Biochemist: The target is Gp34: MAHDLQKMMDGELVRLQLEIKKEQERRLAEKMIPVFGVWQSPINQYEFADPEQAISCAAGLLDKVLREVKDDLSKEGGLQGWNGNLLRIYVQHVNESDFAVLQPYLKDK

The starting nanobody, numbered sequentially, is: EVQLVESGGGVVQPGGSLRLSCVASRILSFPRINAWYRQTPGNQRDWLATINFFGETSYADSVKGRFTVSRDNAKNTVYLQMNSLRPEDTALYYCRDNLLDYWGQGTLVTVSS

Here is the predicted structure of the unmutated complex.
């Protein structure tokens, strides 16, 4: 009884160790794909596979903000009223299966 | 496919509190940008709150100070804590991943005496 339980536990331990090693090897070999994003507070989010497109998007959004500020130059002493969290550019690294979920929603311009 | 499912709605008296939950059908390996919206019949969905990729939160003026959005990435769950509820908060509430174009059925909140 105790000897047979020990053999079962040792076998399960070996099986678990093999599964852990297999997962560690999968993670090391896993291709991580960069996704480039532009966040404009409070709700606008645009994500791209190509960083040049993310830069172009951010530049266009910034240009629009600057034109709006120019139109409002008589208010609040100019840019001091502008929220510094208006635009963010970020990168996130995702695995291949998560990239496939994102890919239909990524912008290509 | 990723779906977001809202829960926690119900009937509550004015001044009461509710906590809504939003659970993703799939655990993603990276943080998302999530938002809460609400809708009354005949109207467009109104934005309420956002929690962004960096964990920063933003709120519409109508709910600022009463509602709090939070996220538990380990549980792949987004919460909306609603305090000091008013009759005008009665609506169908939705959560959304700001990139993925999904709208669920929502969870109904009714605030009445």
């Amino acid at each position: 009884m105790a000897h047979d339980l020990q053999k079962m536990m040792d076998g399960e331990l070996v099986r678990l160790q093999l599964e852990i090693k297999k997962e560690q090897e999968r993670r090391l070999a896993e291709k991580m794909i960069p996704v480039f994003g532009v966040w404009q507070s409070p709700i606008n989010q645009y994500e791209f596979a190509d960083p040049e497109q993310a830069i172009s998007c951010a530049a266009g959004l910034l240009d629009k903000v600057l034109r709006e500020v120019k139109d409002d130059l008589s208010k609040e002493g100019g840019l001091q009223g502008w929220n510094g969290n208006l635009l963010r550019i970020y990168v996130q690294h995702v695995n291949e299966s998560d990239f496939a979920v994102l890919q239909p929603y990524l912008k290509d311009k | 496919e990723v779906q977001l499912v809202e829960s926690g709605g119900g009937v509550v008296q004015p001044g009461g509190s509710l906590r809504l939950s939003c659970v993703a059908s799939r655990i993603l390996s990276f943080p998302r940008i999530n938002a809460w919206y609400r809708q009354t019949p005949g109207n467009q969905r109104d934005w309420l709150a956002t929690i962004n990729f960096f964990g920063e939160t933003s709120y519409a003026d109508s709910v600022k100070g009463r509602f709090t959005v939070s996220r538990d990435n380990a549980k792949n769950t987004v919460y909306l804590q609603m305090n000091s509820l008013r009759p005008e908060d009665t609506a169908l509430y939705y959560c959304r991943d700001n990139l993925l174009d999904y709208w669920g059925q929502g969870t109904l909140v009714t605030v009445s005496s």

Structural biologist: Every structure and outcome here is a computed prediction, and none is an experimental measurement.

Biochemist: Would tryptophan in place of Leu28, in the binder's CDR1, mature affinity?

Structural biologist: Yes, predicted affinity rises greatly. Leucine rests against the target's Asp98, while tryptophan also reaches Val101 and Leu102. Its broad ring probably buries more of this helix's hydrophobic face. This design becomes the incumbent.

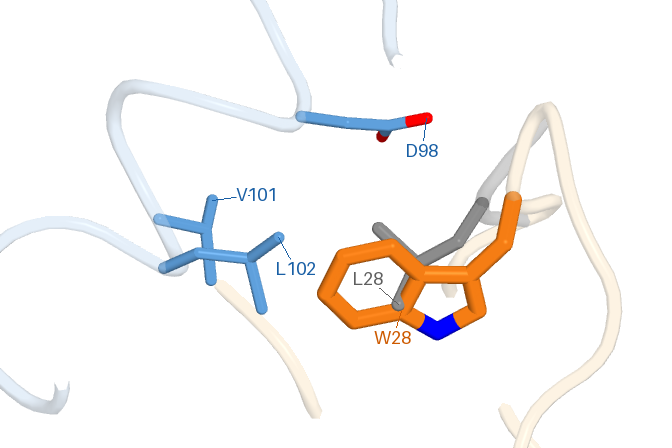
Tryptophan in place of Leu28 near Asp98, Val101 and Leu102, with the old side chain gray, the new one orange and target residues blue. In every panel, a dashed line is a polar contact in that particular model; the text counts only contacts that most of the models share.

Biochemist: How does serine in place of Ile33, also in CDR1, alter the interaction?

Structural biologist: The modelled interaction is essentially unaltered. Isoleucine lies against the target's Trp39 and Gln45. Serine still touches Trp39 and hydrogen-bonds to Gln45, perhaps compensating for its smaller surface. Ile33 stays.

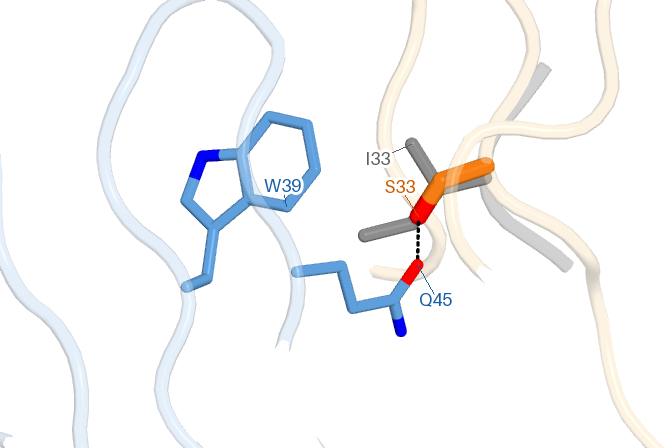
Serine in place of Ile33, with the target's Trp39 and Gln45.

Biochemist: In CDR3, is glutamate in place of Leu99, with arginine in place of Tyr102, better, worse or the same?

Structural biologist: Worse, by prediction. Leu99 contacts the target's Gln45, Glu47 and Tyr105. Glutamate keeps only Glu47, putting like charges together. Arg102 hydrogen-bonds to the target's Tyr105, which Tyr102 only grazed. Repulsion is a plausible cause, but the swaps aren't separated. Neither is kept.

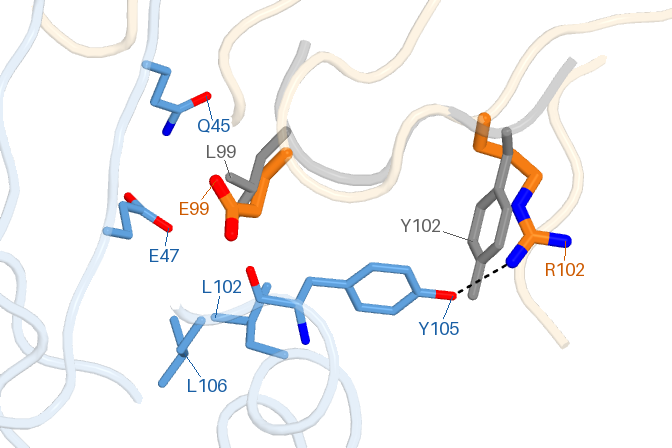
Glutamate in place of Leu99 and arginine in place of Tyr102, with the target's Gln45, Glu47 and Tyr105.

Biochemist: Does leucine in place of Trp28, with aspartate in place of Glu56 in CDR2, make a weaker or stronger partner?

Structural biologist: Much weaker, the prediction suggests. The complex can't be placed reliably, so the new contacts are unknown. Leucine undoes the earlier gain, which could be explanation enough. The shorter aspartate might also strain Glu56's salt bridge to the target's Arg88. The incumbent stands.

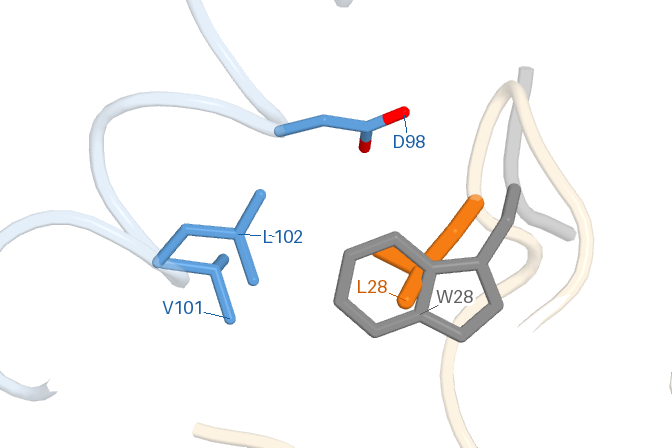
Leucine in place of Trp28, with the target's Asp98, Val101 and Leu102.

Biochemist: Is isoleucine in place of Leu100, in CDR3, predicted to improve on the incumbent?

Structural biologist: No, they are roughly equal. Both isomers sit against the target's Tyr105, whose ring seems indifferent to where the side chain branches. Leu100 stays.

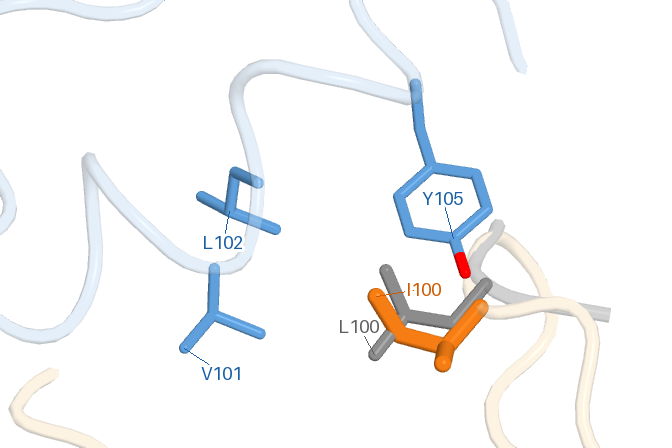
Isoleucine in place of Leu100, with the target's Val101, Leu102 and Tyr105.

Biochemist: Would tryptophan in place of Phe30, in CDR1, count as affinity maturation?

Structural biologist: No, computed affinity stays flat. Phenylalanine touches the target's Gln92, Val94, Asp98 and Leu102, whereas tryptophan retains only Gln92. The binder's Ser29 gains a hydrogen bond to the target's Asn95 backbone. Either that compensates or the lost packing matters little. The swap is dropped.

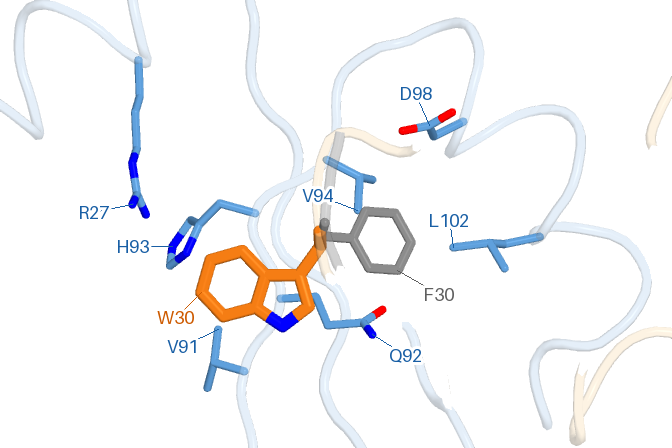
Tryptophan in place of Phe30, with the target's Gln92, Val94, Asp98 and Leu102.

Biochemist: What happens to the interaction with leucine in place of Phe30 and, in CDR2, proline in place of Ser58?

Structural biologist: It is predicted to be enhanced. Leu30 keeps only the target's Gln92, and Pro58 meets the target's Pro42, as serine did. The binder's Phe54 gains packing against the target's Trp39 and Tyr90. Proline may stiffen its segment favorably, but neither swap can take the credit alone. Both enter the incumbent.

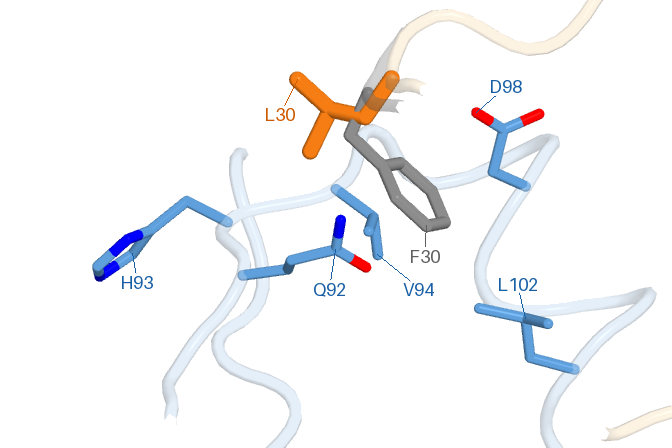
Leucine in place of Phe30, with the target's Gln92, Val94, Asp98 and Leu102.

Biochemist: How does aspartate in place of Ser29 in CDR1, with isoleucine in place of Leu100, compare with the incumbent?

Structural biologist: It is computed to be worse. Ser29 hydrogen-bonds to the target's Asp98 through both backbone and side chain. Aspartate keeps only the backbone bond and brings acid close to acid. Ile100 still meets the target's Tyr105 and was neutral earlier, so suspicion falls on Asp29. Both are discarded.

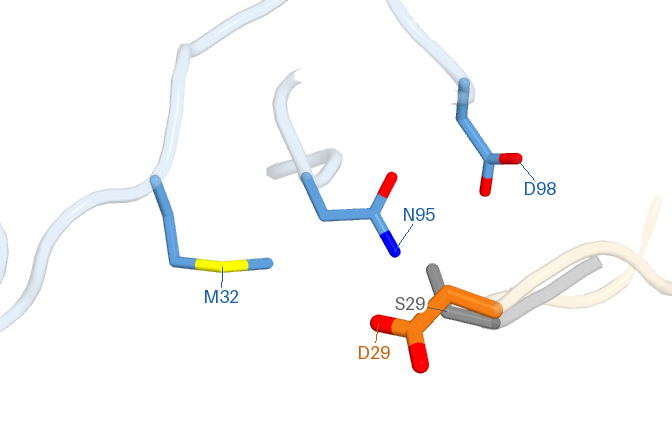
Aspartate in place of Ser29, with the target's Asn95 and Asp98.

Biochemist: Is the partner weaker or stronger with valine in place of Asn98, in CDR3?

Structural biologist: Stronger, it appears from the model. Asparagine hydrogen-bonds to the target's Ile43 backbone, while valine merely brushes Trp39, Ile43 and Gln45. Elsewhere, the binder's Glu56 gains contact with the target's Leu86, and its Leu99 with Tyr46. A compact nonpolar group may cost less to bury than an amide, though valine's own contacts explain little. Val98 joins the incumbent.

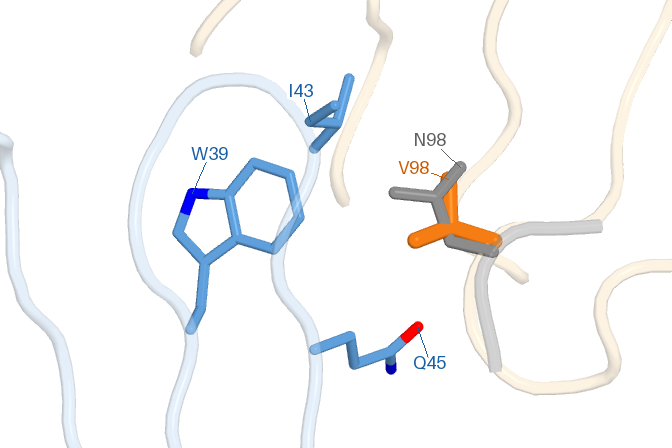
Valine in place of Asn98, with the target's Trp39, Ile43 and Gln45.

Biochemist: Is leucine in place of Phe54 in CDR2, with methionine in place of Val98, an improvement?

Structural biologist: No, a large predicted step backward. Phe54 spans the target's Trp39, Arg88 and Tyr90, but leucine reaches only Arg88. Met98 settles against the target's Ile43, and the binder's Phe53 loses Gln92. Lost aromatic packing is a likely cost, though methionine's length could contribute. Neither is retained.

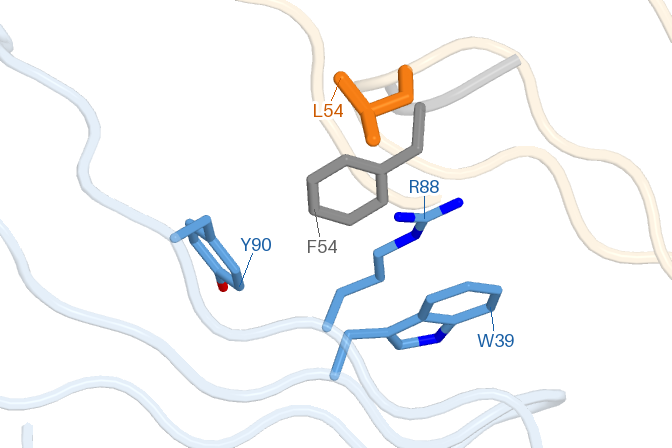
Leucine in place of Phe54, with the target's Trp39, Arg88 and Tyr90.

Biochemist: Does phenylalanine in place of the binder's Tyr102 mature affinity?

Structural biologist: No, expected affinity is level. In this incumbent, Tyr102 both touches and hydrogen-bonds to the target's Tyr105. Phenylalanine keeps only the packing, suggesting that the hydroxyl adds little. Tyr102 remains.

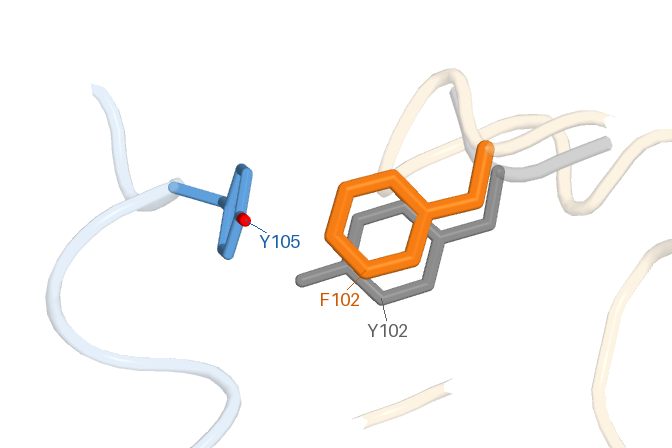
Phenylalanine in place of Tyr102, with the target's Tyr105.

Biochemist: How does isoleucine in place of Pro31, in CDR1, change the interaction?

Structural biologist: The modelled interaction is diminished. Proline only skims the target's Gln92, while isoleucine makes a backbone hydrogen bond to it. Contacts shift elsewhere: the binder's Leu30 gains the target's Val94 and Asp98, but its Arg26 loses Val101 and its Phe54 loses Trp39. Proline may be holding the loop in shape, and it stays.

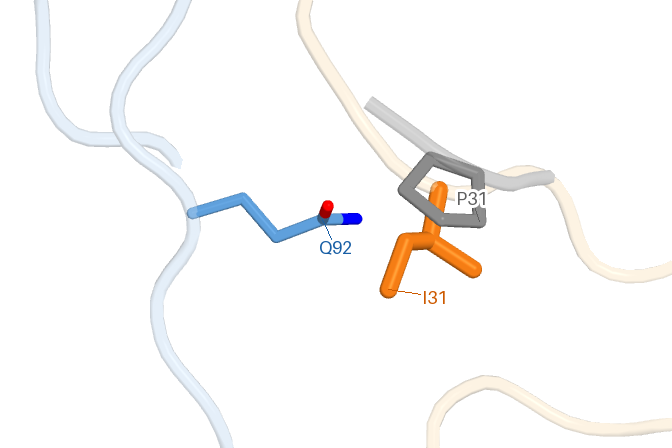
Isoleucine in place of Pro31, with the target's Gln92.

Biochemist: On the present incumbent, is isoleucine in place of Leu100 better, worse or the same?

Structural biologist: The same, by prediction. Isoleucine preserves the packing against the target's Tyr105. The binder's Tyr102 loses its contacts with that residue at no evident cost, so they may be dispensable. Leu100 is kept.

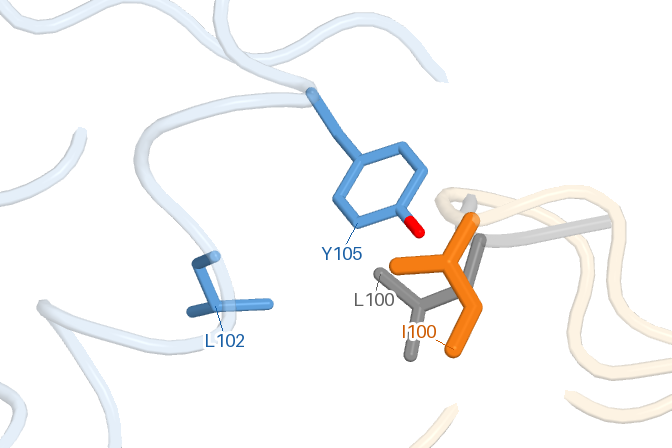
Isoleucine in place of Leu100, with the target's Leu102 and Tyr105.

Biochemist: Does tyrosine in place of Thr50, in CDR2, give a weaker or stronger partner?

Structural biologist: Far weaker, according to the model. Threonine lies against the target's Trp39 and hydrogen-bonds to the Pro42 backbone. Tyrosine gives up that bond for one to Trp39 and contacts Trp39, Ser41 and Pro42. The binder's Asn52 loses Trp39 and its Pro58 loses Pro42, so the ring probably crowds out its neighbors. Thr50 stays.

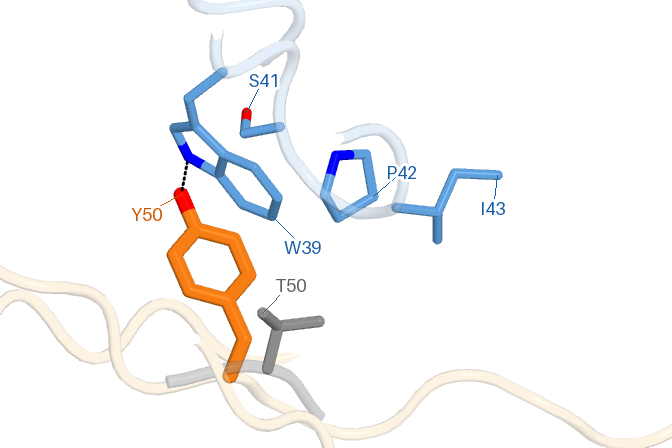
Tyrosine in place of Thr50, with the target's Trp39, Ser41 and Pro42.

Biochemist: Is glutamine in place of Glu56 expected to beat the incumbent?

Structural biologist: No, it is about even. Glutamate touches the target's Leu86 and forms a salt bridge with Arg88. Glutamine instead hydrogen-bonds to the target's Asn85 backbone. The charge therefore seems replaceable, although Glu56 remains.

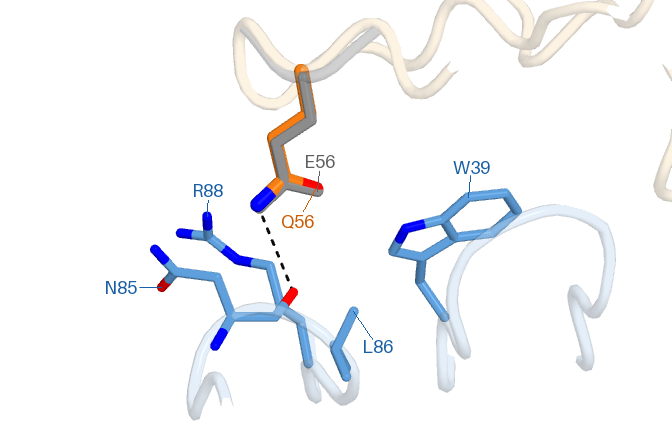
Glutamine in place of Glu56, with the target's Asn85, Leu86 and Arg88.

Biochemist: Would threonine in place of Phe53 in CDR2, with glutamine in place of Leu99, mature affinity?

Structural biologist: No, predicted affinity erodes sharply. Phe53 rests on the target's Tyr90 and Gln92, whereas threonine offers only a hydrogen bond to Gln92. Gln99 hydrogen-bonds to the target's Glu47 but lacks leucine's Tyr46 contact and backbone bond to Gln45. Polar bonds seem a poor trade for this packing, though each swap's share is unknown. Both are dropped.

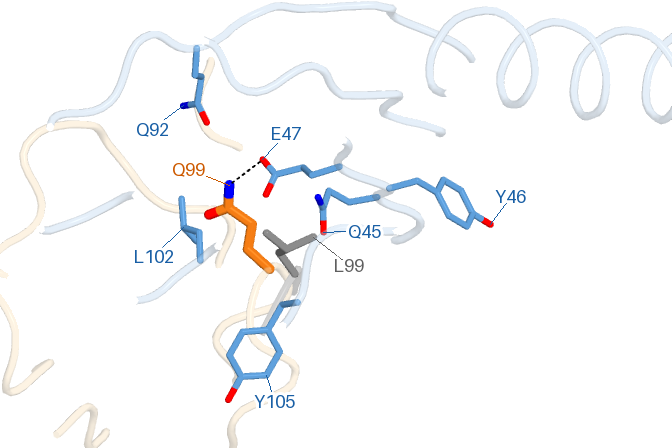
Glutamine in place of Leu99, with the target's Gln45, Tyr46 and Glu47.

Biochemist: How do isoleucine in place of Phe54 and arginine in place of Leu99 alter the interaction?

Structural biologist: It is greatly diminished in the prediction. Ile54 keeps the target's Arg88 but loses Trp39 and Tyr90, as leucine did. Arg99 gains a salt bridge to the target's Glu47, a hydrogen bond to Gln92 and contact with Leu102, while leaving Gln45 and Tyr46. Complementary charge doesn't rescue this pair, and either swap could be responsible. The incumbent holds.

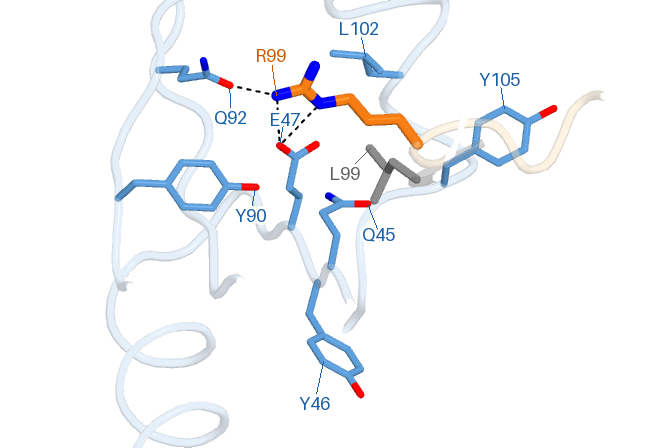
Arginine in place of Leu99, with the target's Gln45, Tyr46, Glu47 and Gln92.

Biochemist: Is tyrosine in place of Pro58, with phenylalanine in place of Val98, better, worse or the same?

Structural biologist: Much worse, as computed. Tyr58 extends beyond the target's Pro42 to Trp39 and Ser41, and Phe98 presses on Trp39 and Ile43. The binder's Phe54 loses Trp39, and its Leu99 loses the backbone bond to Gln45. Together the rings probably overfill the space around Trp39. Neither is adopted.

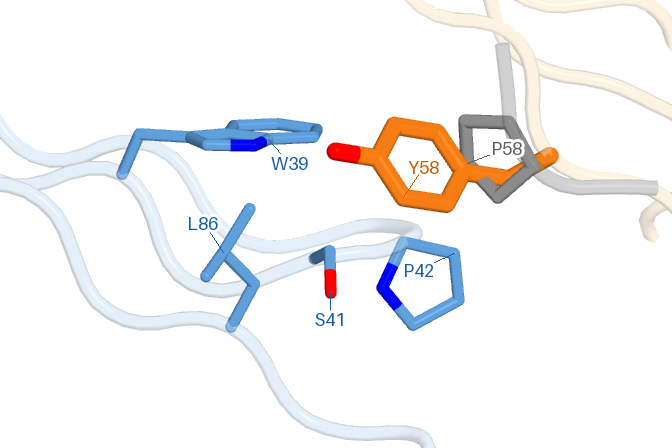
Tyrosine in place of Pro58, with the target's Trp39, Ser41 and Pro42.

Biochemist: Which design comes out best overall?

Structural biologist: The one carrying Trp28, Leu30, Pro58 and Val98. It is predicted to bind far better than the start, with moderate confidence in the modelled interface. Its sequence is: EVQLVESGGGVVQPGGSLRLSCVASRIWSLPRINAWYRQTPGNQRDWLATINFFGETPYADSVKGRFTVSRDNAKNTVYLQMNSLRPEDTALYYCRDVLLDYWGQGTLVTVSS

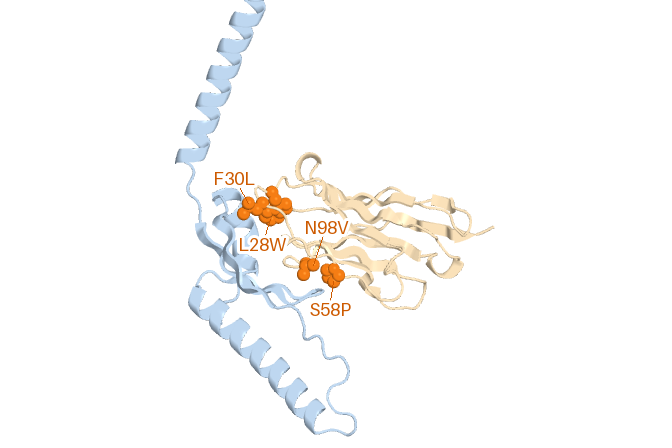
The final complex, with the target pale blue, the binder pale orange and side chains that differ from the start as orange spheres.

Biochemist: What does this target want from a binder?

Structural biologist: The predictions favor a large aromatic at binder position 28, covering the target's helix at Asp98, Val101 and Leu102. Beside it, the binder's Arg26 and Ser29 supply a salt bridge and hydrogen bonds to Asp98, and Pro31 appears to support the loop.

Across the target's strands, they favor phenylalanines at binder positions 53 and 54 against Tyr90, and Leu99 along Gln45 to Glu47, though that evidence comes from paired swaps. Around the target's Trp39, Pro42 and Ile43, they favor compact binder residues: Thr50, Pro58 and Val98. Binder positions 30, 33, 56, 100 and 102 tolerate some variation.

They disfavor acids facing the target's Asp98 or Glu47, bulky additions around its Trp39, and giving up established packing for an extra polar bond.